Designing a nanobody against a HEPN domain protein

The target is a HEPN domain-containing protein from Chloroflexota, and the sequence used here may be just one domain of it. The site is a largely helical surface where exposed aromatic side chains lie beside polar and charged ones.

Target sequence: MARALTPETRIKKARALIEDARKIEKPQSVGWAFFSYTANVKDNLRKAFELVKLINHSPATPEDVKADARAVIEEISQAEKEILGK

Starting nanobody: QVQLQESGGGLVMTGGSLRLSCAVSGRISSSLLVAWFRQAPGKEREFVSGMSLGSGDTYSADSVKDRFTISRDKTKNTVYLQMNSLKPEDTAVYYCAAQSLIFEGGRTYIGEAVYWGQGTQVTVSS

Folding the sequences together gives this model.
């Protein structure tokens, strides 16, 4: 039986996905390889966002955990900018 | 498995337009990447345009980005390549291809298998 993830675990997993996105090797070639690379990076970051997007809106979650979730959302945005130049 | 069937090729005059279709069937997921490639006689197969079926994001080769548009119809599982302002240099067999994004082990990666259609001939005459 799978257990529901805690907000703290969601934050940890989201940061791992951000790190995984940063580790994807950027291809030298354009075309399909570049498109595939971009799609791969974006999917890792999207999954990170899905893990944390609702934490800040949960009334039962402590404020320090909510603040950490907001920080992760900013880290996702910054990673996309740094990796893909947006 | 994923199966791809191209259609819409044919003979067209310089400056004309064609729309190619790629019917996608089998075990289709929102994580599929679909692309068009082309191969002219005596040349290597080259990337033309691609789309993520999950995000809808697209990317086209610089040589065609002002003239070719990739799109899809979600209700028919069909990806299109609209080709405008065709030139004799666009003459080739056009193939659609697909590759998976796989989420496993807590991260996403590109699947090794690439699925190919049979190709459709496009001939641009003067």
């Amino acid at each position: 039986m799978a257990r529901a993830l805690t907000p703290e675990t969601r934050i940890k997993k989201a940061r791992a996905l951000i790190e995984d996105a940063r580790k994807i090797e950027k291809p030298q070639s354009v075309g399909w390889a570049f498109f595939s690379y971009t799609a791969n990076v974006k999917d890792n970051l999207r999954k990170a966002f899905e893990l944390v997007k609702l934490i800040n809106h949960s009334p039962a979650t402590p404020e320090d955990v909510k603040a950490d979730a907001r920080a992760v959302i900013e880290e996702i945005s910054q990673a996309e900018k740094e990796i893909l130049g947006k | 498995q994923v199966q791809l069937q191209e259609s819409g090729g044919g003979l067209v005059m310089t400056g004309g337009s064609l729309r190619l279709s790629c019917a996608v069937s089998g075990r289709i997921s929102s994580s599929l990447l679909v692309a068009w490639f082309r191969q002219a006689p005596g040349k290597e197969r080259e990337f033309v345009s691609g789309m993520s079926l999950g995000s809808g994001d697209t990317y086209s080769a610089d040589s065609v980005k002002d003239r070719f548009t990739i799109s899809r119809d979600k209700t028919k599982n069909t990806v299109y390549l609209q080709m405008n302002s065709l030139k004799p240099e666009d003459t080739a067999v056009y193939y659609c291809a697909a590759q998976s994004l796989i989420f496993e082990g807590g991260r996403t990666y590109i699947g090794e298998a690439v699925y190919w259609g049979q190709g459709t001939q496009v001939t641009v005459s003067s």

Residues are numbered sequentially along each chain, with no antibody numbering scheme. All structures and binding outcomes here come from computational prediction, not from measurement.

At the start, the binder's Leu33 and Ala35 (CDR1), Phe37 and Phe47 (framework) and Gln99 (CDR3) surround the target's Trp32. CDR2 meets the target's Phe34, Phe35 and Lys42, and CDR3 reaches along the helix to Asp43, Asn44 and Lys47. Each variant is built on and compared with the template, meaning the best design so far.

1. With arginine in place of Tyr59 and glutamine in place of Tyr109, is the variant a tighter or a looser binder than the template? Neither; predicted affinity is about the same. In CDR2, Arg59 loses tyrosine's contact with the target's Gly31 but still lies against Phe34 and Phe35, which its long stem can plausibly cover. Position 109 in CDR3 only grazes the target's Asn40 either way. Neither edit is kept.

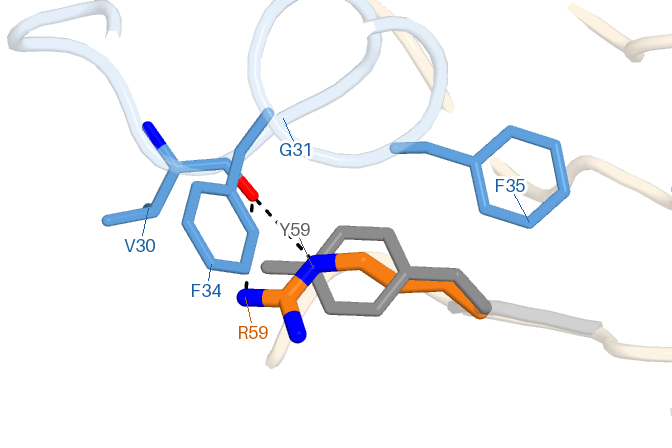
Arginine in place of Tyr59 near the target's Gly31, Phe34 and Phe35, with the old side chain gray, the new one orange and target residues blue. Each close-up shows one of several predicted models, with close polar atoms joined by dashes; the text follows the consensus of the predictions, so the two can differ.

2. Is a variant with leucine in place of both Met51 and Asp57, and tyrosine in place of Leu101, better, worse or the same for binding? Far worse, by prediction. Leu57 touches the target's Phe35, Thr38, Ala39 and Lys42 but cannot form aspartate's salt bridge to Lys42. Tyr101 leaves the target's Ala39, Asn40 and Asp43 to hydrogen-bond with Ser36, while position 51 stays marginal. The binder shifts and sheds other CDR3 contacts, and no single edit can be blamed.

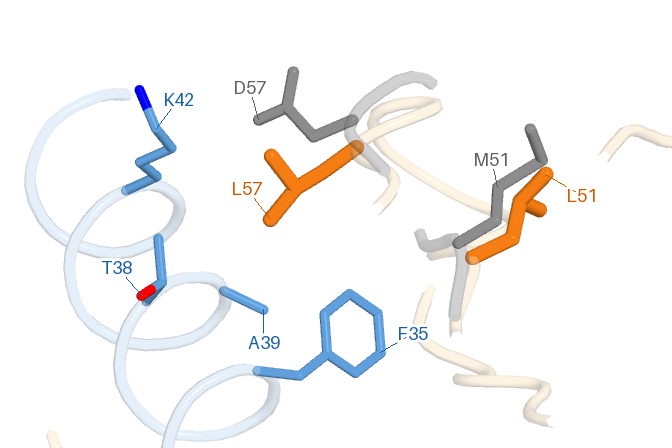
Leucine in place of Asp57 and Met51, with the target's Phe35, Thr38, Ala39 and Lys42.

3. Does a variant with glutamate in place of Asp57 bind less well than the template? Yes, it is predicted to bind far less well. Glu57 keeps the salt bridge and also rests against the target's Lys42, so the contacts do not explain the loss. The extra methylene may fit poorly; matching the charge is evidently not enough.

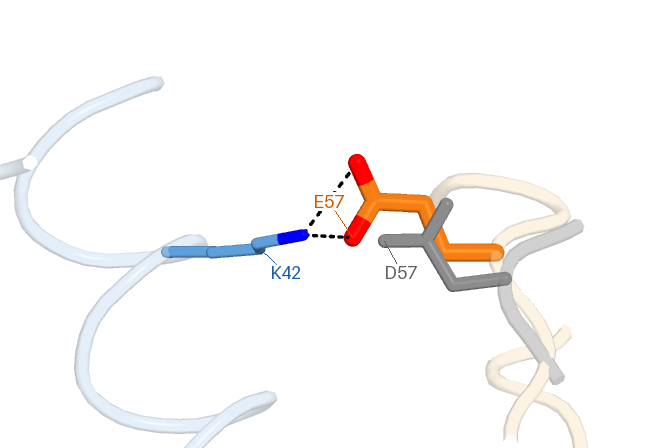
Glutamate in place of Asp57, with the target's Lys42.

4. Would tyrosine in place of Thr108 be worth keeping? No, predicted binding declines sharply. This CDR3 threonine hydrogen-bonds to the target's Asp43. Tyrosine gives up that bond, retains the backbone hydrogen bond with Asn44 and spreads over Asp43, Asn44 and Lys47. Elsewhere, the binder's Phe47 gains the target's Phe35, but Leu33 loses Trp32. In this template, the larger surface apparently fails to repay the losses.

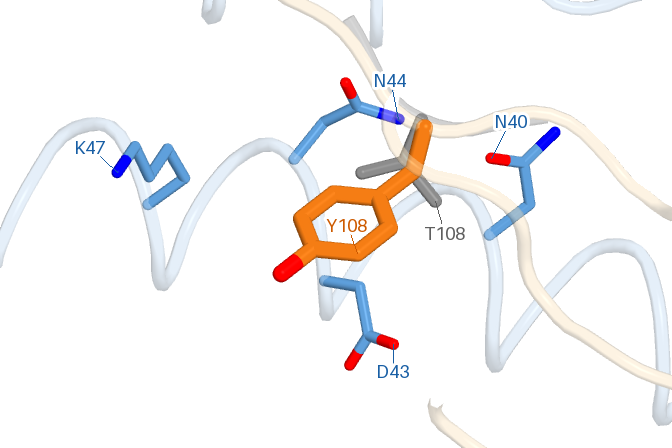
Tyrosine in place of Thr108, with the target's Asn40, Asp43, Asn44 and Lys47.

5. If methionine in place of Leu33 and lysine in place of Phe103 were the only differences, would binding remain the same? No, it is expected to fall steeply, and the complex cannot be modelled reliably. Leu33 normally sits among the target's Trp32, Phe35, Ser36 and Ala39, and Phe103 leans on its Lys47. Methionine may fit less snugly, or the new lysine may repel Lys47, but the effects cannot be separated.

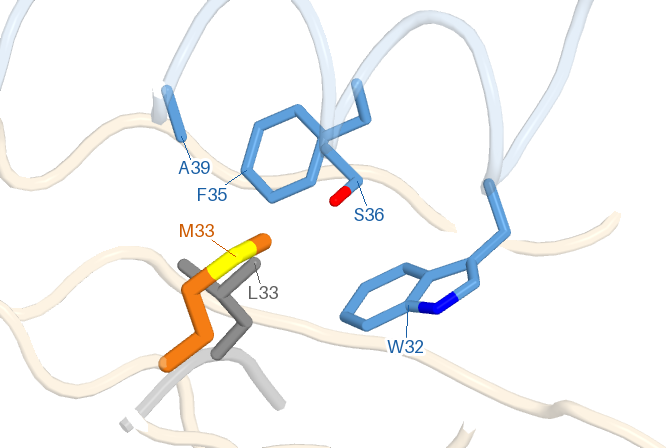
Methionine in place of Leu33, with the target's Trp32, Phe35, Ser36 and Ala39.

6. Does aspartate in place of Leu33 make a tighter or a looser binder? A much looser one, by prediction, with no dependable binding arrangement. Leucine offers a nonpolar surface to the target's Trp32 and Phe35. Burying a carboxylate there would strip away its water without supplying a positive partner, a likely reason for the loss.

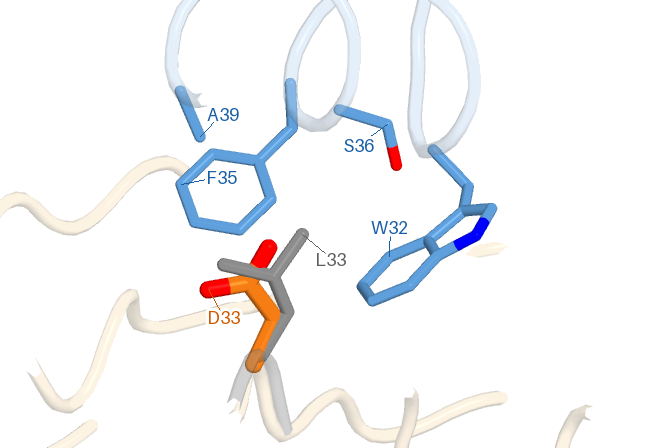
Aspartate in place of Leu33, laid onto the earlier design's pose, with the target's Trp32, Phe35, Ser36 and Ala39.

7. Is asparagine in place of Thr108 better, worse or the same for binding? Worse, in the model. Asn108 still hydrogen-bonds to the target's Asp43, but loses threonine's close packing there and the backbone bond with Asn44. Contacts around the target's aromatic residues also rearrange. A hydrogen bond to Asp43 seems insufficient by itself.

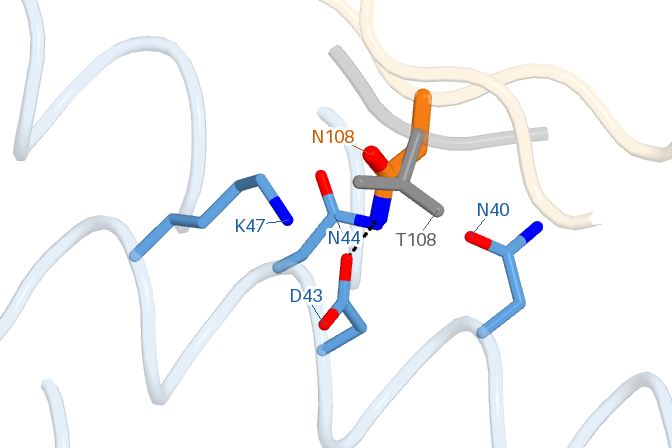
Asparagine in place of Thr108, with the target's Asn40, Asp43, Asn44 and Lys47.

8. Does a variant with leucine in place of Gly106 bind less well than the template? Yes, far less well by prediction, and its placement is uncertain. This CDR3 glycine only brushes the target's Leu17 and Asp20. Glycine permits backbone angles that other residues resist, so leucine may distort the loop or simply lack room.

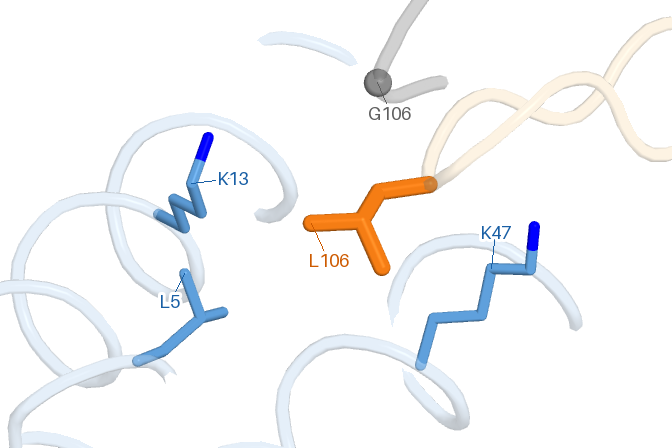
Leucine in place of Gly106, with the target's Leu5, Lys13 and Lys47.

9. Would tyrosine in place of Phe103, together with tryptophan in place of Gly106, be worth keeping? No, computed binding drops steeply, and no trustworthy complex emerges. Tyrosine adds only a hydroxyl to the ring that meets the target's Lys47, whereas tryptophan adds great bulk. The result fits a need for glycine at 106, though the tyrosine may contribute.

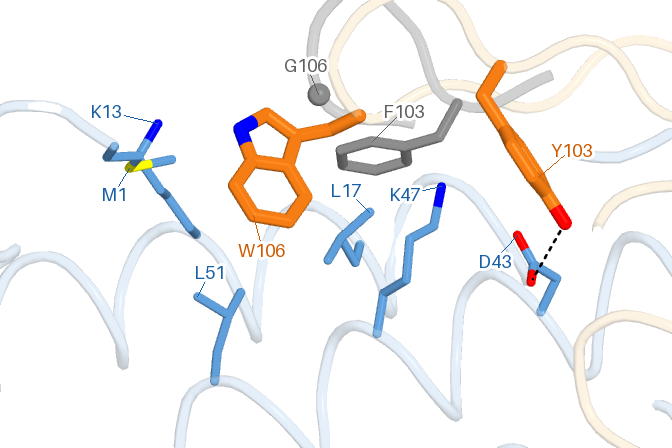
Tryptophan in place of Gly106 and tyrosine in place of Phe103, with target residues including Lys13, Leu17, Asp43 and Lys47.

10. With aspartate in place of Leu33, serine in place of Asp57 and valine in place of Gln99, would binding remain the same? No, a large decrease is predicted, without a convincing docked structure. Serine cannot form the salt bridge to the target's Lys42, nor valine glutamine's hydrogen bond to Trp32. Since Asp33 alone is already so damaging, little can be learned about its companions.

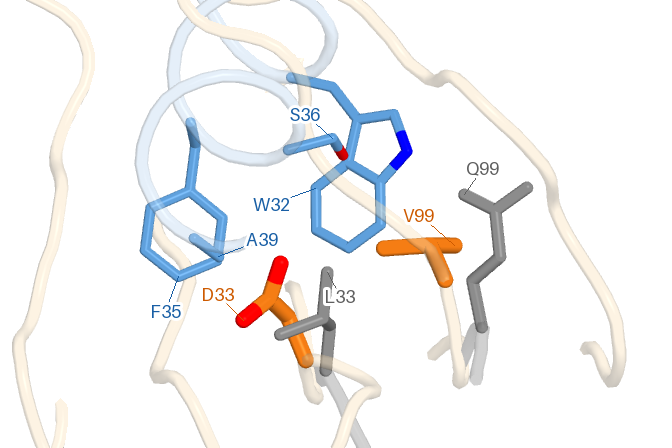
Aspartate in place of Leu33 and valine in place of Gln99, laid onto the earlier design's pose, with the target's Trp32, Phe35, Ser36 and Ala39.

11. With arginine in place of Gln99 and tyrosine in place of Thr108, is the variant tighter or looser? Tighter, by prediction. Arg99 lies against the target's Trp32 without glutamine's hydrogen bond, and Tyr108 contacts the same residues as in variant 4. The binder's Leu33 again loses Trp32, but now its Ala97 and Val114 reach that ring, and its Ser31 hydrogen-bonds to the target's Asp43. Arginine thus turns the outcome around when Tyr108 is present, perhaps by helping to enclose Trp32, though it is untested alone. Both edits enter the template.

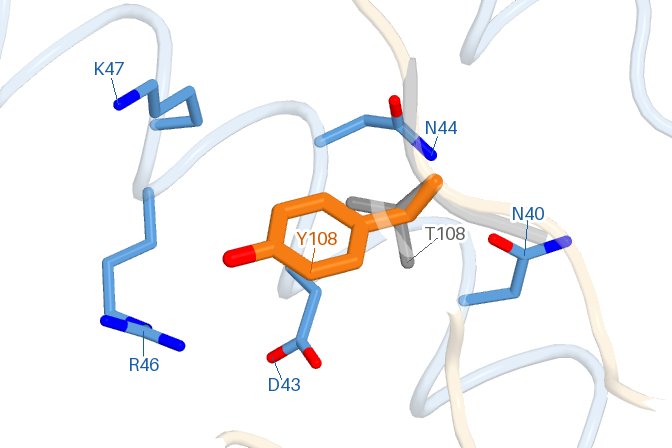
Tyrosine in place of Thr108, with the target's Asn40, Asp43, Asn44, Arg46 and Lys47.

12. Is a variant with valine in place of Gly50 and threonine in place of Arg99 better, worse or the same? Its predicted binding is worse. In CDR2, Val50 reaches the target's Trp32 and Phe35, where glycine hardly makes contact, and Thr99 still touches Trp32. The binder shifts: its Leu33 trades the target's Ser36 and Ala39 for Trp32, and its Ser31 loses the bond to Asp43. Crowding by valine or the loss of arginine could be responsible.

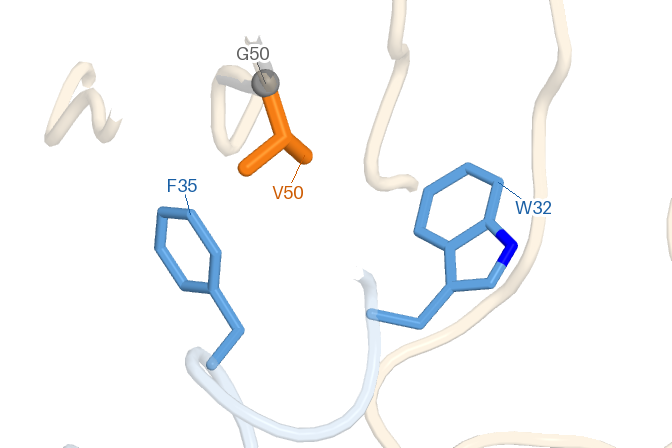
Valine in place of Gly50, with the old binder laid onto the new pose and the target's Trp32 and Phe35 drawn.

13. Does a variant with arginine in place of Asp57 and aspartate in place of Phe103 bind less well? Yes, predicted binding is far weaker, with no reliable fit to the target. Arg57 brings a positive charge to the target's Lys42, probably turning attraction into repulsion. Asp103 could in principle pair with the target's Lys47, but it removes the ring that rests there. Either edit may be costly.

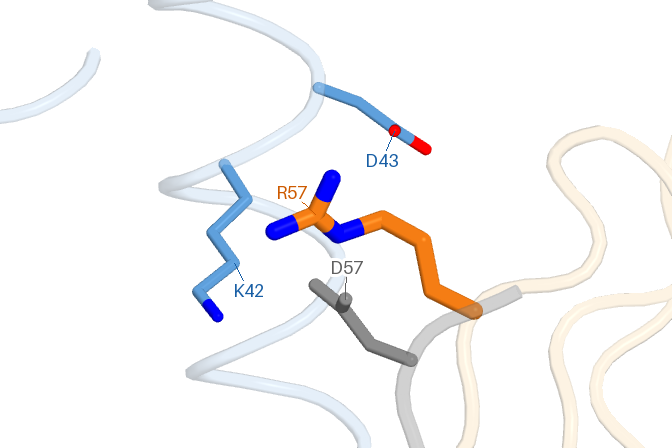
Arginine in place of Asp57, with the target's Lys42 and Asp43.

14. Would methionine in place of Tyr59 be worth keeping? Not especially; modelled binding barely changes. Met59 covers the target's Phe34 and Phe35, while contact with Gly31 and the bond from the binder's Ser31 to the target's Asp43 disappear. As with arginine earlier, a long side chain seems able to stand in for the ring. The template keeps tyrosine.

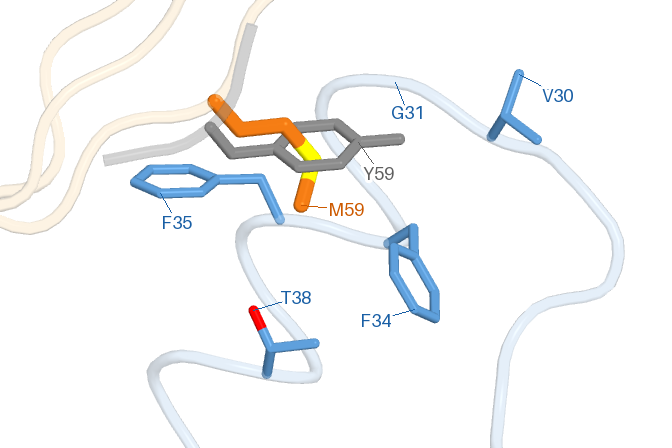
Methionine in place of Tyr59, with the target's Val30, Gly31, Phe34, Phe35 and Thr38.

15. If phenylalanine in place of Ser52 were the only difference, would binding remain the same? No, it is predicted to increase. This CDR2 serine scarcely reaches the target's Phe35, whereas phenylalanine settles against it, plausibly burying more nonpolar surface. The binder shifts, bringing its Leu33 back to the target's Trp32, its Phe47 to Val30 and its Leu101 to Ser36. Leu33 lets go of Ser36 and Ala39, and the binder's Ser31 loses Asp43. Phe52 joins the template.

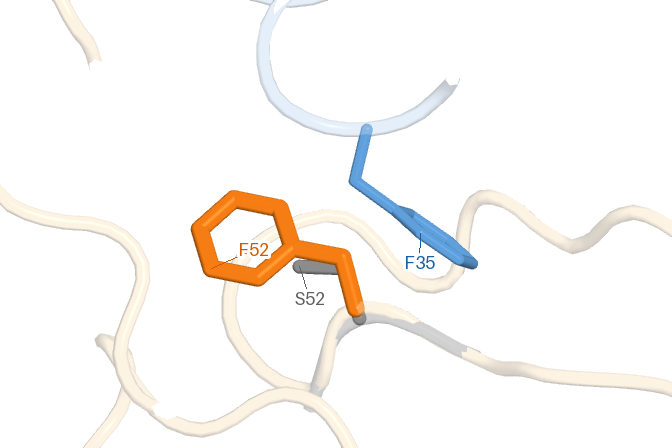
Phenylalanine in place of Ser52, with the old binder laid onto the new pose and the target's Phe35 drawn.

16. With tryptophan in place of Tyr59, serine in place of Glu104 and arginine in place of Tyr109, is the variant tighter or looser? Tighter, according to the prediction. In the shifted pose Tyr59 already hydrogen-bonds to the target's Thr38, and Trp59 keeps that bond along with the contacts to Phe34 and Phe35. In CDR3, position 104 has no lasting contact, and 109 only skims the target's Ser36. The broader ring may help, but the contacts do not single out a cause. All three edits are carried forward.

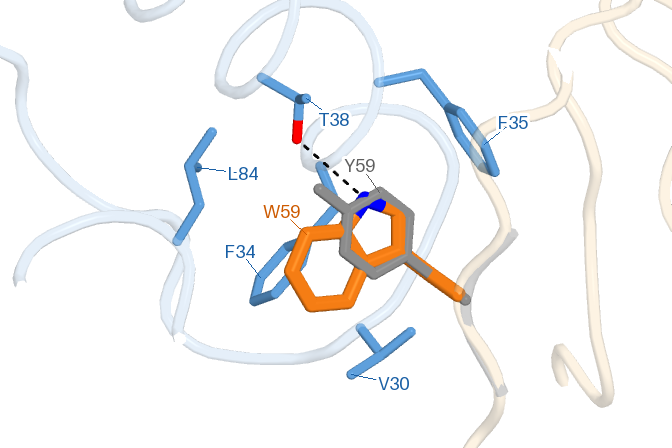
Tryptophan in place of Tyr59, with the target's Val30, Phe34, Phe35, Thr38 and Leu84.

17. Is a variant with tyrosine in place of Trp59, isoleucine in place of Tyr108 and threonine in place of Ala113 better, worse or the same? Far worse, as computed. Tyr59 now meets the target's Val30 and Phe34, losing Phe35 and the Thr38 hydrogen bond. Tyr108 has by now moved onto the target's Ala39, Asn40 and Asp43; isoleucine keeps the backbone bond with Asn40 but no longer packs against it. Position 113 makes no stable contact. Thinner coverage at 59 and 108 may matter, though no edit is isolated.

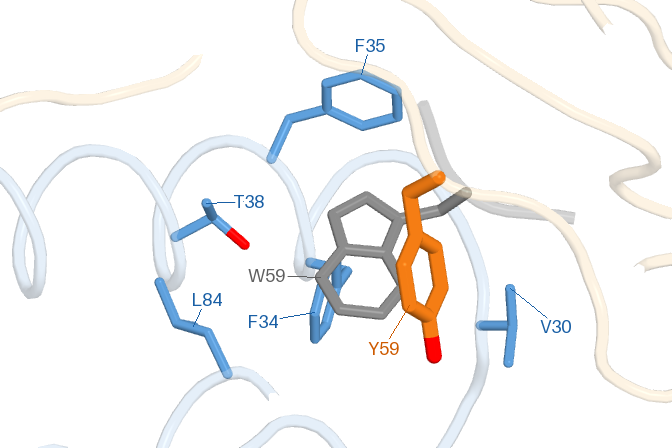
Tyrosine in place of Trp59, with the target's Val30, Phe34, Phe35, Thr38 and Leu84.

18. Does a variant with tyrosine in place of Ile110 bind less well than the template? Yes, it is expected to bind far less well. Both CDR3 side chains touch the target's Trp32 and Ser36, and tyrosine even adds hydrogen bonds to their backbone. The contacts offer no clear explanation, although the larger, more polar ring may strain a space suited to isoleucine.

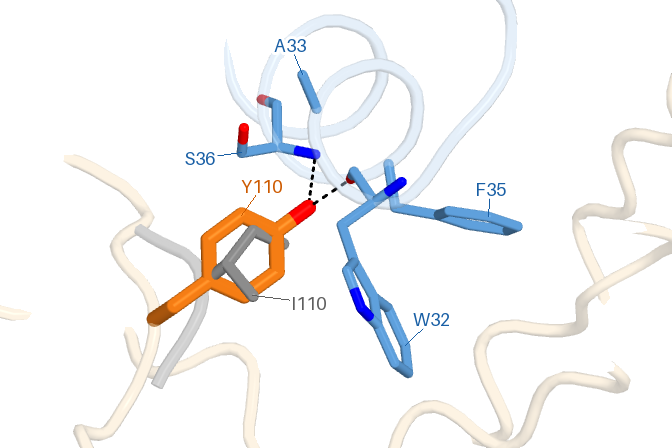
Tyrosine in place of Ile110, with the target's Trp32, Ala33, Phe35 and Ser36.

The best design overall is variant 16, which differs from the start by Phe52, Trp59, Arg99, Ser104, Tyr108 and Arg109. It is predicted to bind far better than the starting nanobody, and its interface is modelled with confidence.

Final nanobody: QVQLQESGGGLVMTGGSLRLSCAVSGRISSSLLVAWFRQAPGKEREFVSGMFLGSGDTWSADSVKDRFTISRDKTKNTVYLQMNSLKPEDTAVYYCAARSLIFSGGRYRIGEAVYWGQGTQVTVSS

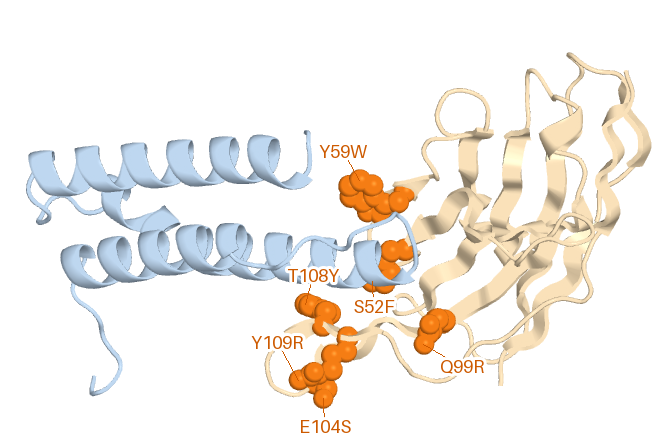
The whole final complex, with the target pale blue, the binder pale orange and side chains that differ from the start as orange spheres.

The predictions favor a binder that encloses the target's Trp32 and Phe35 in mostly nonpolar surface. The binder's Leu33, Ala35, Phe37, Ala97, Arg99 and Ile110 surround Trp32, while Leu33, Phe47, Phe52 and Trp59 cover Phe35. The aromatic ring at 52 is the clearest single gain. Position 59 accepts several large side chains, with tryptophan also meeting the target's Phe34 and hydrogen-bonding to Thr38.

Further along the helix, the predictions favor aspartate specifically at binder position 57, opposite the target's Lys42. Leu101 rests on the target's Ser36, and Tyr108 covers its Ala39, Asn40 and Asp43, though that tyrosine helps only in variants that also carry Arg99. They argue against a negative charge at binder position 33, a longer acid at 57, bulk at 106 and tyrosine at 110. Here, added contacts or hydrogen bonds alone are a poor guide to predicted affinity.